# Minibinder variants against ribosomal silencing factor RsfS

Target, bacterial RsfS: MSNSDQEFVSEQPLLQEIVELALQKKAKNLIALDVRGLSSVADFFVICSGDSDPQVKAISDSIRKGTPQKPKHMEGYENLNWVLIDYFDVLVHIFNNQERGYYGLERLWADAPINKFNNETPEKQNN

Starting binder: NREIERLREEIRELKERQKRAYIRFMRLLMQNPEPFSLYDNLGEAFHNAGHVEFHYEPTEDPVKNRLLSLIERIMEYDREIRALRRELARAQ

Here is the predicted structure of the unmutated complex.
Amino acid sequence: MSNSDQEFVSEQPLLQEIVELALQKKAKNLIALDVRGLSSVADFFVICSGDSDPQVKAISDSIRKGTPQKPKHMEGYENLNWVLIDYFDVLVHIFNNQERGYYGLERLWADAPINKFNNETPEKQNN
Amino acid sequence: NREIERLREEIRELKERQKRAYIRFMRLLMQNPEPFSLYDNLGEAFHNAGHVEFHYEPTEDPVKNRLLSLIERIMEYDREIRALRRELARAQ
């Protein structure tokens, strides 16, 4: 319970950057999953959503352009109902909330440690 | 060590293949008009495939059958990768 909530994002520079860049564009329902030991698809998932196609695009662009390590692949960017950004060991999922695409994905790895981020950021956290 | 580097390369290559299968799974799922009507059944399939030998019976839904087949492939790669990781840990 509290062990599953242990913060791991602060130990992973790429995750920190992705989370910060997503929050700068007001990403919602932002979570990170530590799937090391549970899945080989990636070491970490970052999952979030936007309220519109333009917001999904803004979140996607903020992450892609702002990270020092550039992604290996992007999927879904042309349609914006769902975008995946592949950083090899980190997979980022960005859903349009209107597509109701978010609420089940973390269930695939229910035993994974999870970090949740408030997208209503206090002023001292922004800039 | 060349054996450690060979194992790491083998793991990387399998992870790339697994990742492509995962992306195809997600693409197919998200192209379905009602992807989340399928989701609870698929979550159970992922869970079972990770903990027991994965067996599924074809359904009447060809899209769901393709999603299940991709889960099977993803989990086959997962088992191979885990075996190589154990080998790598023993070599270190």
């Amino acid at each position: 319970m509290s062990n599953s909530d242990q913060e791991f994002v602060s130990e992973q520079p790429l995750l920190q950057e992705i989370v910060e860049l997503a929050l700068q564009k007001k990403a919602k329902n932002l979570i990170a999953l530590d799937v090391r030991g549970l899945s080989s698809v990636a070491d970490f998932f970052v999952i979030c959503s936007g309220d519109s196609d333009p917001q999904v695009k803004a979140i996607s662009d903020s992450i892609r352009k702002g990270t020092p390590q550039k992604p290996k692949h992007m999927e879904g960017y042309e349609n914006l109902n769902w975008v995946l950004i592949d950083y090899f060991d980190v997979l980022v999922h960005i859903f349009n909330n209107q597509e109701r695409g978010y609420y089940g994905l973390e269930r695939l790895w229910a035993d994974a440690p999870i970090n949740k981020f408030n997208n209503e950021t206090p002023e001292k956290q922004n800039n | 060590n060349r054996e450690i580097e060979r194992l790491r390369e083998e793991i990387r290559e399998l992870k790339e293949r697994q990742k492509r299968a995962y992306i195809r799974f997600m693409r197919l799922l998200m192209q379905n008009p009602e992807p989340f009507s399928l989701y609870d059944n698929l979550g159970e399939a992922f869970h079972n495939a990770g903990h027991v030998e994965f067996h599924y019976e074809p359904t009447e839904d060809p899209v769901k059958n393709r999603l299940l087949s991709l889960i099977e492939r993803i989990m086959e790669y997962d088992r191979e990768i885990r075996a190589l990781r154990r080998e790598l840990a023993r070599a270190q």

Every structure and binding outcome here comes from computation rather than experiment.

## Helices 2 and 3 and a nearby loop

Q: The first trial makes F36Y in the loop after the binder's helix 1. What does the added hydroxyl do?

A: Predicted affinity is about the same, so the starting design remains the incumbent, the best design so far. Phe36 rests against target Arg100, Gly101 and Tyr103, whereas tyrosine meets target Arg107. The two sets of contacts may be of similar value.

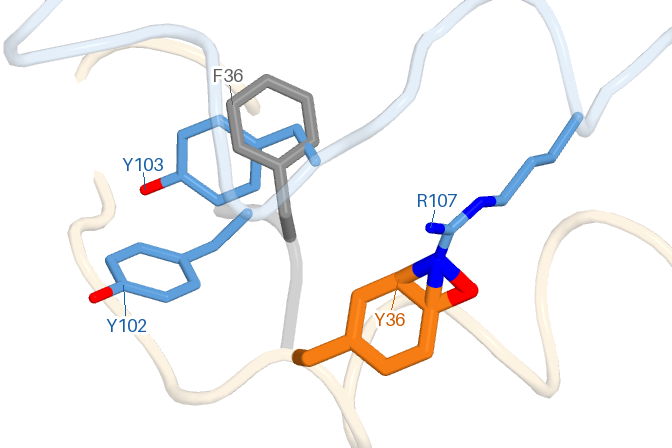
F36Y near target Tyr102, Tyr103 and Arg107, with the old binder overlaid on the new pose, the old side chain in gray, the new one in orange and target residues in blue. Dashes in these pictures mark polar contacts in a single prediction; a bond that most other predictions lack is treated as absent in the text.

Q: How does the binder fare with Y39V in helix 2 and D78E in helix 3 together?

A: It ranks better, and both mutations are carried forward. Tyr39 touches target Gly104, while the smaller valine meets target Leu108. Glu78 keeps aspartate's hydrogen bonds to the backbone and side chain of target Ser40, and also lies against Ser39 and Ser40. Its extra reach may suit this loop, but the trial cannot separate the two mutations.

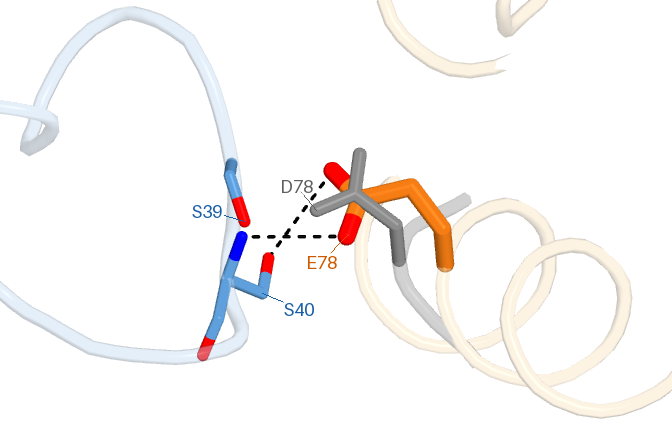
D78E beside target Ser39 and Ser40.

Q: What follows from H47R in helix 2?

A: Predicted affinity increases, and Arg47 joins the incumbent. Histidine only grazes target Asp111, and arginine has no lasting target contact, so the contacts do not explain the gain.

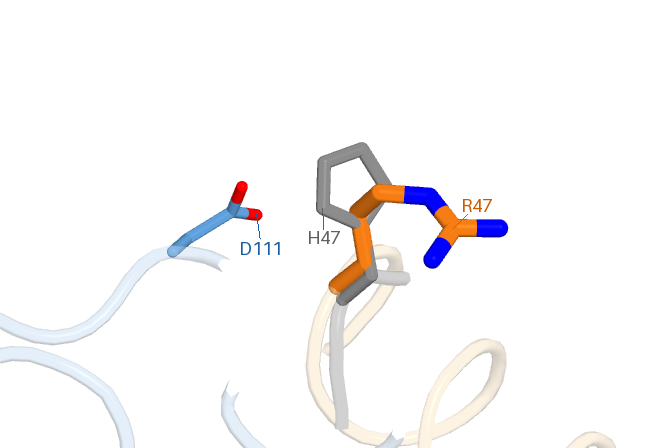
H47R shown with target Asp111.

## The central turns of helix 1

Q: I23M exchanges a branched hydrophobic side chain for a longer, flexible one. What is the effect?

A: Predicted affinity decreases sharply, and Ile23 stays. Isoleucine sits against target Glu75 and Leu84, while methionine moves to target His73 and Asp86. A hydrogen bond from the backbone of binder Pro33 to target Arg100 also disappears. Shape appears to matter on these target strands, beyond hydrophobicity alone.

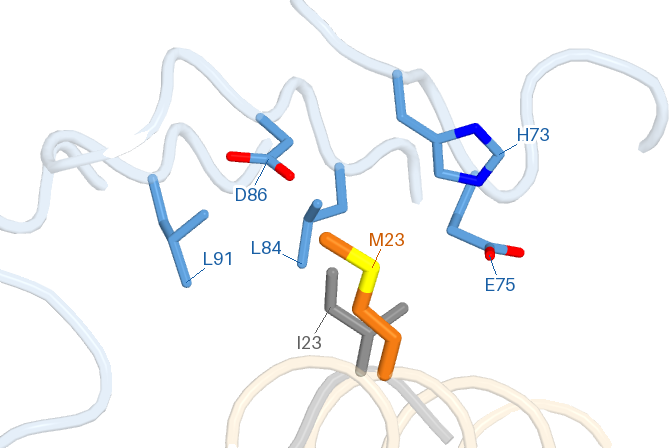
I23M among target His73, Glu75, Leu84, Asp86 and Leu91.

Q: What happens when R27W replaces a positive charge with a large aromatic ring?

A: The ranking hardly moves, and the incumbent stands. Arg27 forms a salt bridge with target Glu75 and touches target Trp82. Tryptophan contacts both without the bridge, suggesting that the charge pair adds little or is compensated.

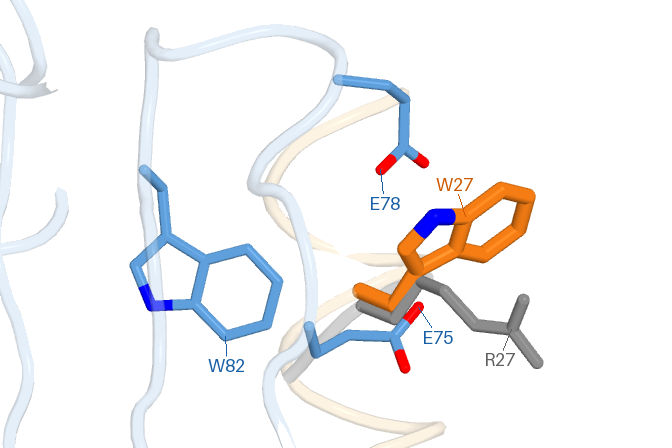
R27W with target Glu75, Glu78 and Trp82.

Q: K19I puts a branched hydrocarbon in place of a lysine. How does it rank?

A: It ranks better and becomes the incumbent. Lys19 has a salt bridge to target Asp86, a contact with Leu91 and a hydrogen bond to the Phe88 backbone. Isoleucine gives these up to lie against Phe88. Binder Arg12 and Lys15 also gain contact with that residue, and Lys15 takes over the hydrogen bond.

One plausible reading is that lysine's polar bonds do not repay the cost of stripping water from its charge, while isoleucine suits the aromatic neighbor.

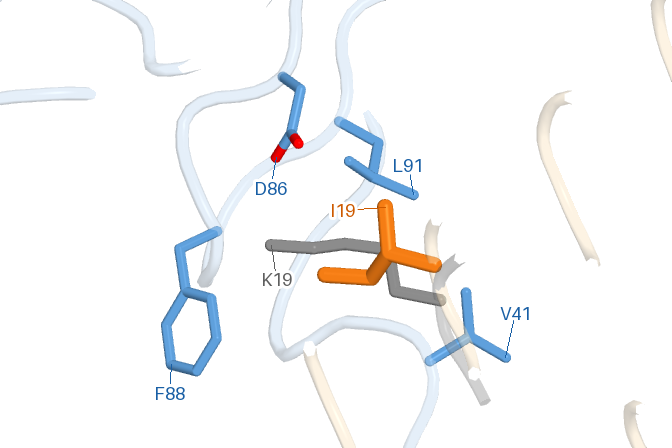
K19I among target Val41, Asp86, Phe88 and Leu91.

## The target's Ser40 loop, strands and helical patch

Q: Back in binder helix 3, what does E78L do?

A: The predicted effect is negative, so Glu78 is retained. Leucine's side chain cannot make glutamate's hydrogen bonds to target Ser40, and it only skims Ser39 and Ser40. Binder Gln18 also loses its bond to the target Val41 backbone. This loop seems to favor polar partners.

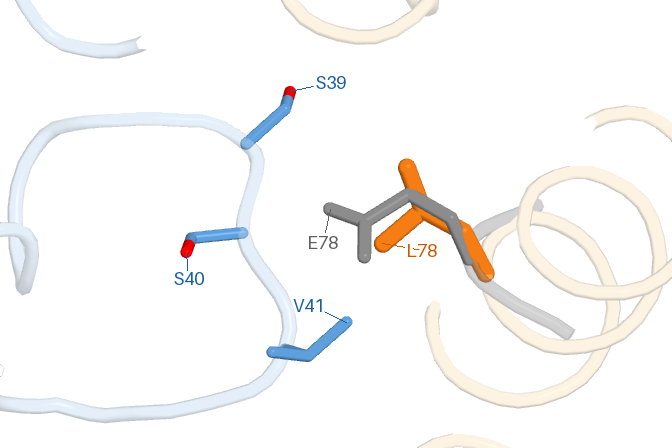
E78L beside target Ser39, Ser40 and Val41.

Q: R27A trims a helix 1 side chain to a methyl group. What changes?

A: Predicted affinity holds steady, and Arg27 stays. Alanine still touches target Trp82, but the salt bridge to target Glu75 goes, as does one between binder Glu16 and target Lys72. Neither bridge appears essential.

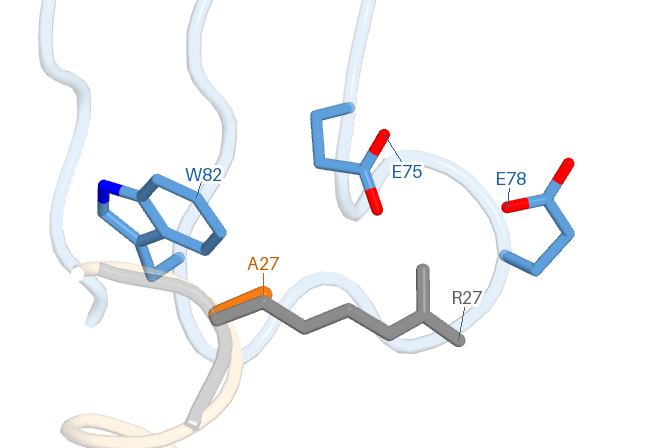
R27A with target Glu75, Glu78 and Trp82.

Q: This trial pairs R12G with Q18H, both in helix 1. What is the result?

A: The pair ranks far worse and is dropped. Gly12 retains little of arginine's contact with target Phe88. His18 stays against target Ser40 and Val41 but lacks glutamine's hydrogen bond to the Val41 backbone. Either loss could contribute, as could glycine's tendency to loosen helices.

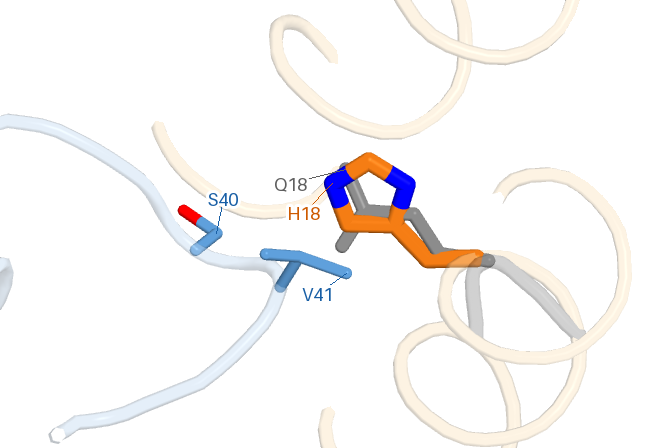
Q18H beside target Ser40 and Val41.

Q: How does the complex respond to L42R in binder helix 2?

A: The mutation is predicted to destabilize the complex greatly, so Leu42 remains. Leucine nestles against target Leu108, whereas arginine finds no stable partner. Binder Leu38 also leaves target Gly104, and the backbones of binder Leu29 and Asn32 lose their hydrogen bonds to target Arg100. A long, charged side chain probably fits this hydrophobic spot poorly.

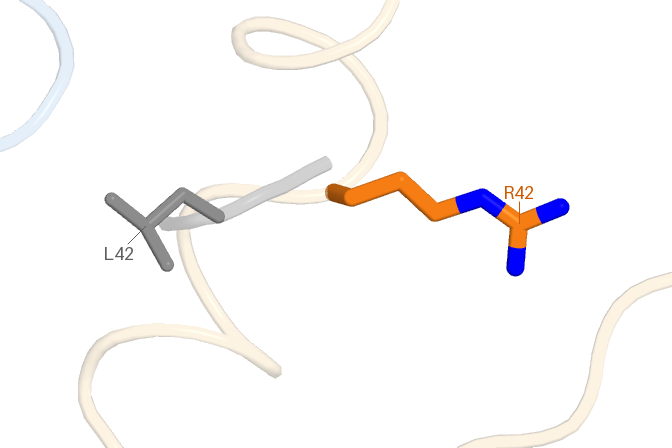
L42R with the old binder overlaid on the new pose and no target residue near enough to draw.

Q: R27D reverses a charge on helix 1. What does that do?

A: The predicted effect is roughly neutral, leaving the incumbent in place. Aspartate keeps the contact with target Trp82 but replaces the salt bridge with a like charge near target Glu75. With tryptophan and alanine also tolerated, charge at binder position 27 seems to matter little.

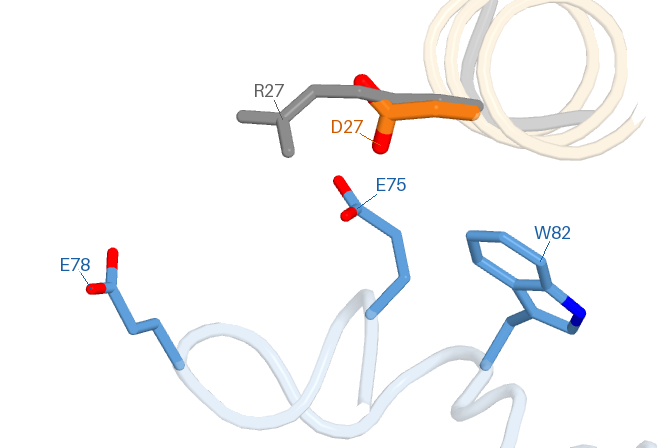
R27D with target Glu75, Glu78 and Trp82.

Q: What comes of Q18L, which swaps an amide on helix 1 for a hydrocarbon?

A: Predicted affinity decreases, and Gln18 is kept. Leucine preserves the contacts with target Ser40 and Val41 but cannot hydrogen bond to the Val41 backbone. Histidine also lacks that bond in the paired trial, consistent with the bond being useful. Binder backbone bonds to target Arg100 vanish in both trials too, so the cause may not be purely local.

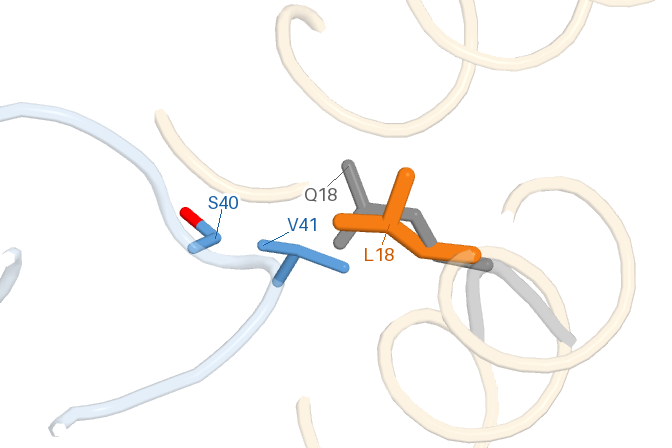
Q18L beside target Ser40 and Val41.

## Helix 1 opposite target Phe88

Q: K15R keeps a positive charge but changes its shape. How does it compare?

A: It ranks about level with the incumbent, which keeps Lys15. Both side chains touch target Phe88, hydrogen bond to its backbone and form a salt bridge with target Asp89. Arginine adds bonds to the backbones of target Ser40 and Val41, but losses elsewhere, including bonds to target Arg100, may offset them.

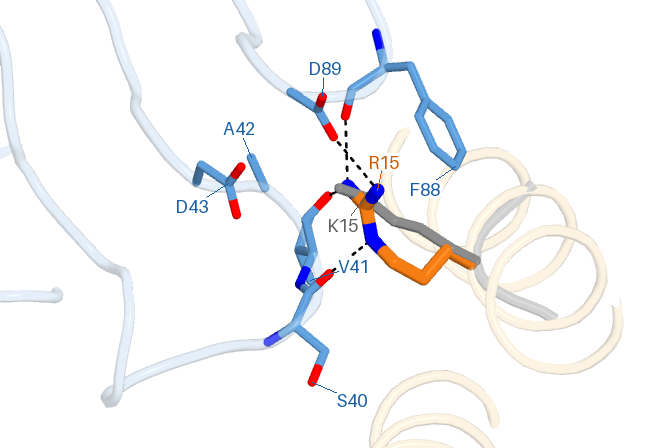
K15R among target Ser40, Val41, Ala42, Asp43, Phe88 and Asp89.

Q: One turn earlier in the helix, what does R12L do?

A: Predicted affinity is essentially unchanged, and Arg12 stays. Leucine leans on target Phe88 as arginine does, although binder Lys15 loses its bond to that residue's backbone. The contact apparently needs no positive charge.

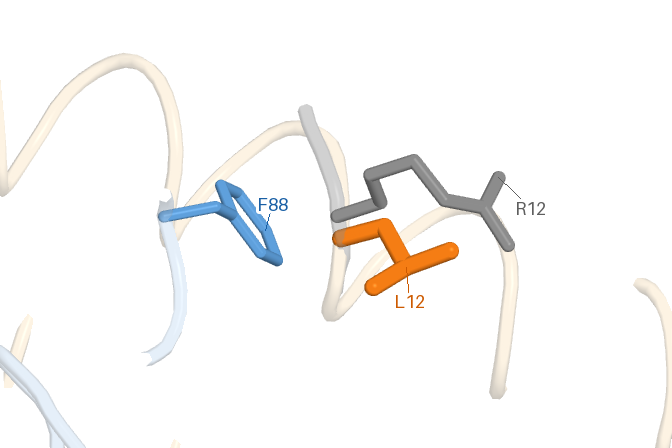
R12L next to target Phe88.

## Helices 1 and 3 against the target's strands and loops

Q: I23E places a carboxylate on helix 1. How does this variant rank?

A: It ranks worse, and Ile23 is retained. Glutamate keeps isoleucine's contacts with target Glu75 and Leu84 but brings negative charge close to target Glu75 and Asp86, making repulsion a likely cause. Together with the methionine result, this suggests a preference for a compact, uncharged side chain.

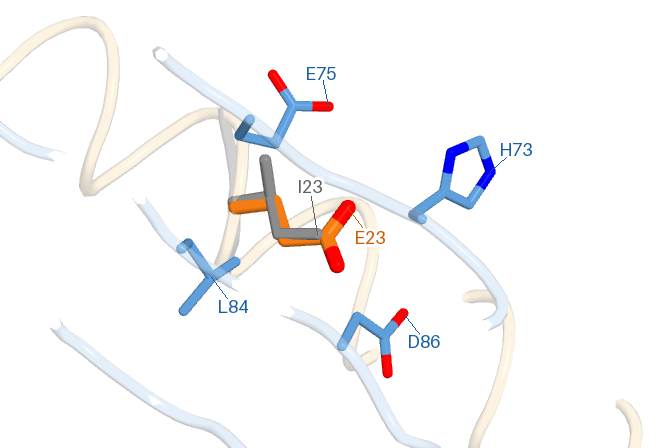
I23E among target His73, Glu75, Leu84 and Asp86.

Q: What is the effect of R82K in helix 3?

A: The ranking stays about the same, and the mutation is not adopted. Arginine only brushes target Leu38 and Ser40, and lysine only Ser40. So peripheral a position probably has little to gain or lose from a conservative swap.

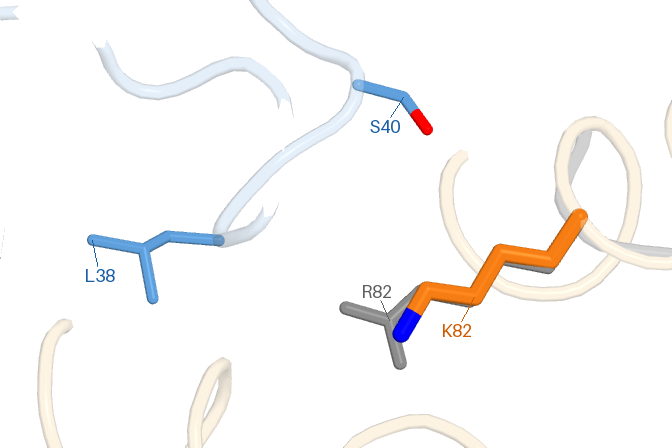
R82K near target Leu38 and Ser40.

Q: Y22S keeps a hydroxyl on helix 1 but removes the ring. What follows?

A: The predicted effect is strongly negative, so Tyr22 stays. Tyrosine fits against target Val41, Phe45, Leu84, Leu91 and His93, and hydrogen bonds to His93. Serine scarcely reaches Val41, and binder Met26 also loses contact with His93. The small side chain likely leaves this largely hydrophobic site unfilled.

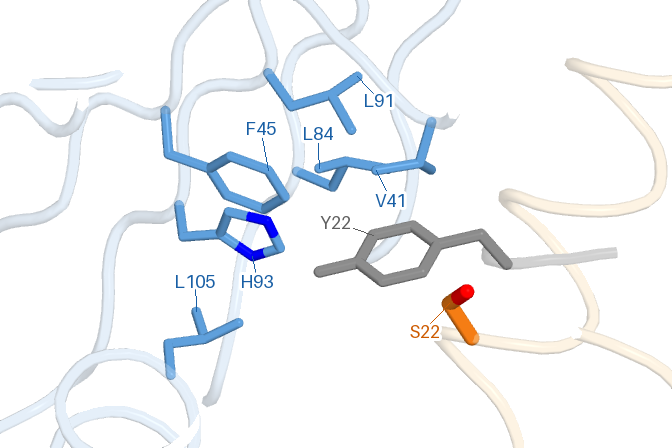
Y22S among target Val41, Phe45, Leu84, Leu91, His93 and Leu105.

Q: How does the charge reversal R12E fare on helix 1?

A: Predicted affinity shows no clear change, and the incumbent stands. Glutamate maintains arginine's contact with target Phe88, as leucine does. The carbon portion of the side chain may be all this contact uses.

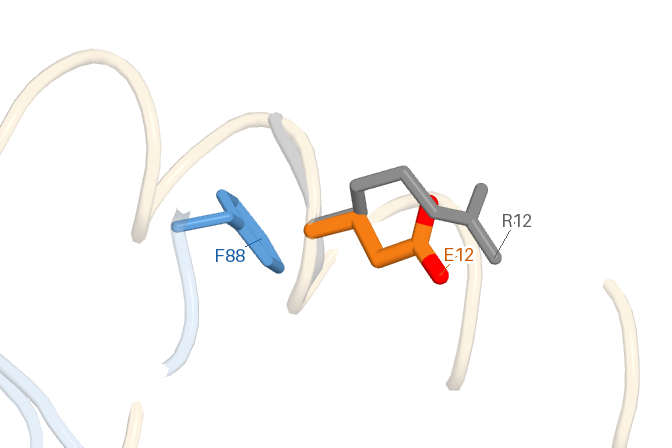
R12E next to target Phe88.

## The whole interface

The best design overall carries K19I, Y39V, H47R and D78E. It ranks far better than the start, and its interface is predicted with confidence.

Final binder: NREIERLREEIRELKERQIRAYIRFMRLLMQNPEPFSLVDNLGEAFRNAGHVEFHYEPTEDPVKNRLLSLIERIMEYEREIRALRRELARAQ

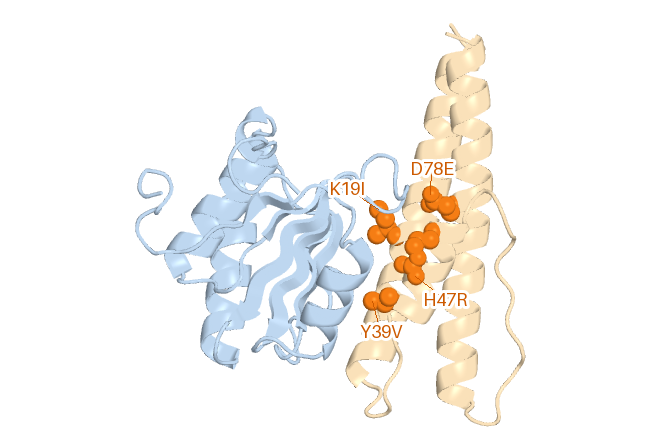
The final complex, with the target in pale blue, the binder in pale orange and side chains that differ from the start as orange spheres.

Against RsfS, the predictions favor well-fitted hydrophobic anchors. These are a large aromatic side chain at binder position 22 by target Phe45 and His93, a compact branched one at 23 by target Leu84, and leucine at 42 by target Leu108. At position 19, beside target Phe88, isoleucine is preferred to lysine.

At the target's Ser40 and Val41, the predictions favor hydrogen-bonding partners, supplied by binder Gln18 and Glu78. Binder Arg47 is favored for unclear reasons, and Val39 is never tested alone. Positions 12 and 27 accept either charge or none, while 15 and 82 tolerate an exchange of lysine and arginine.

The changes to avoid, by these predictions, are serine at 22, methionine or glutamate at 23, arginine at 42, leucine at 18 or 78, and glycine at 12 combined with histidine at 18.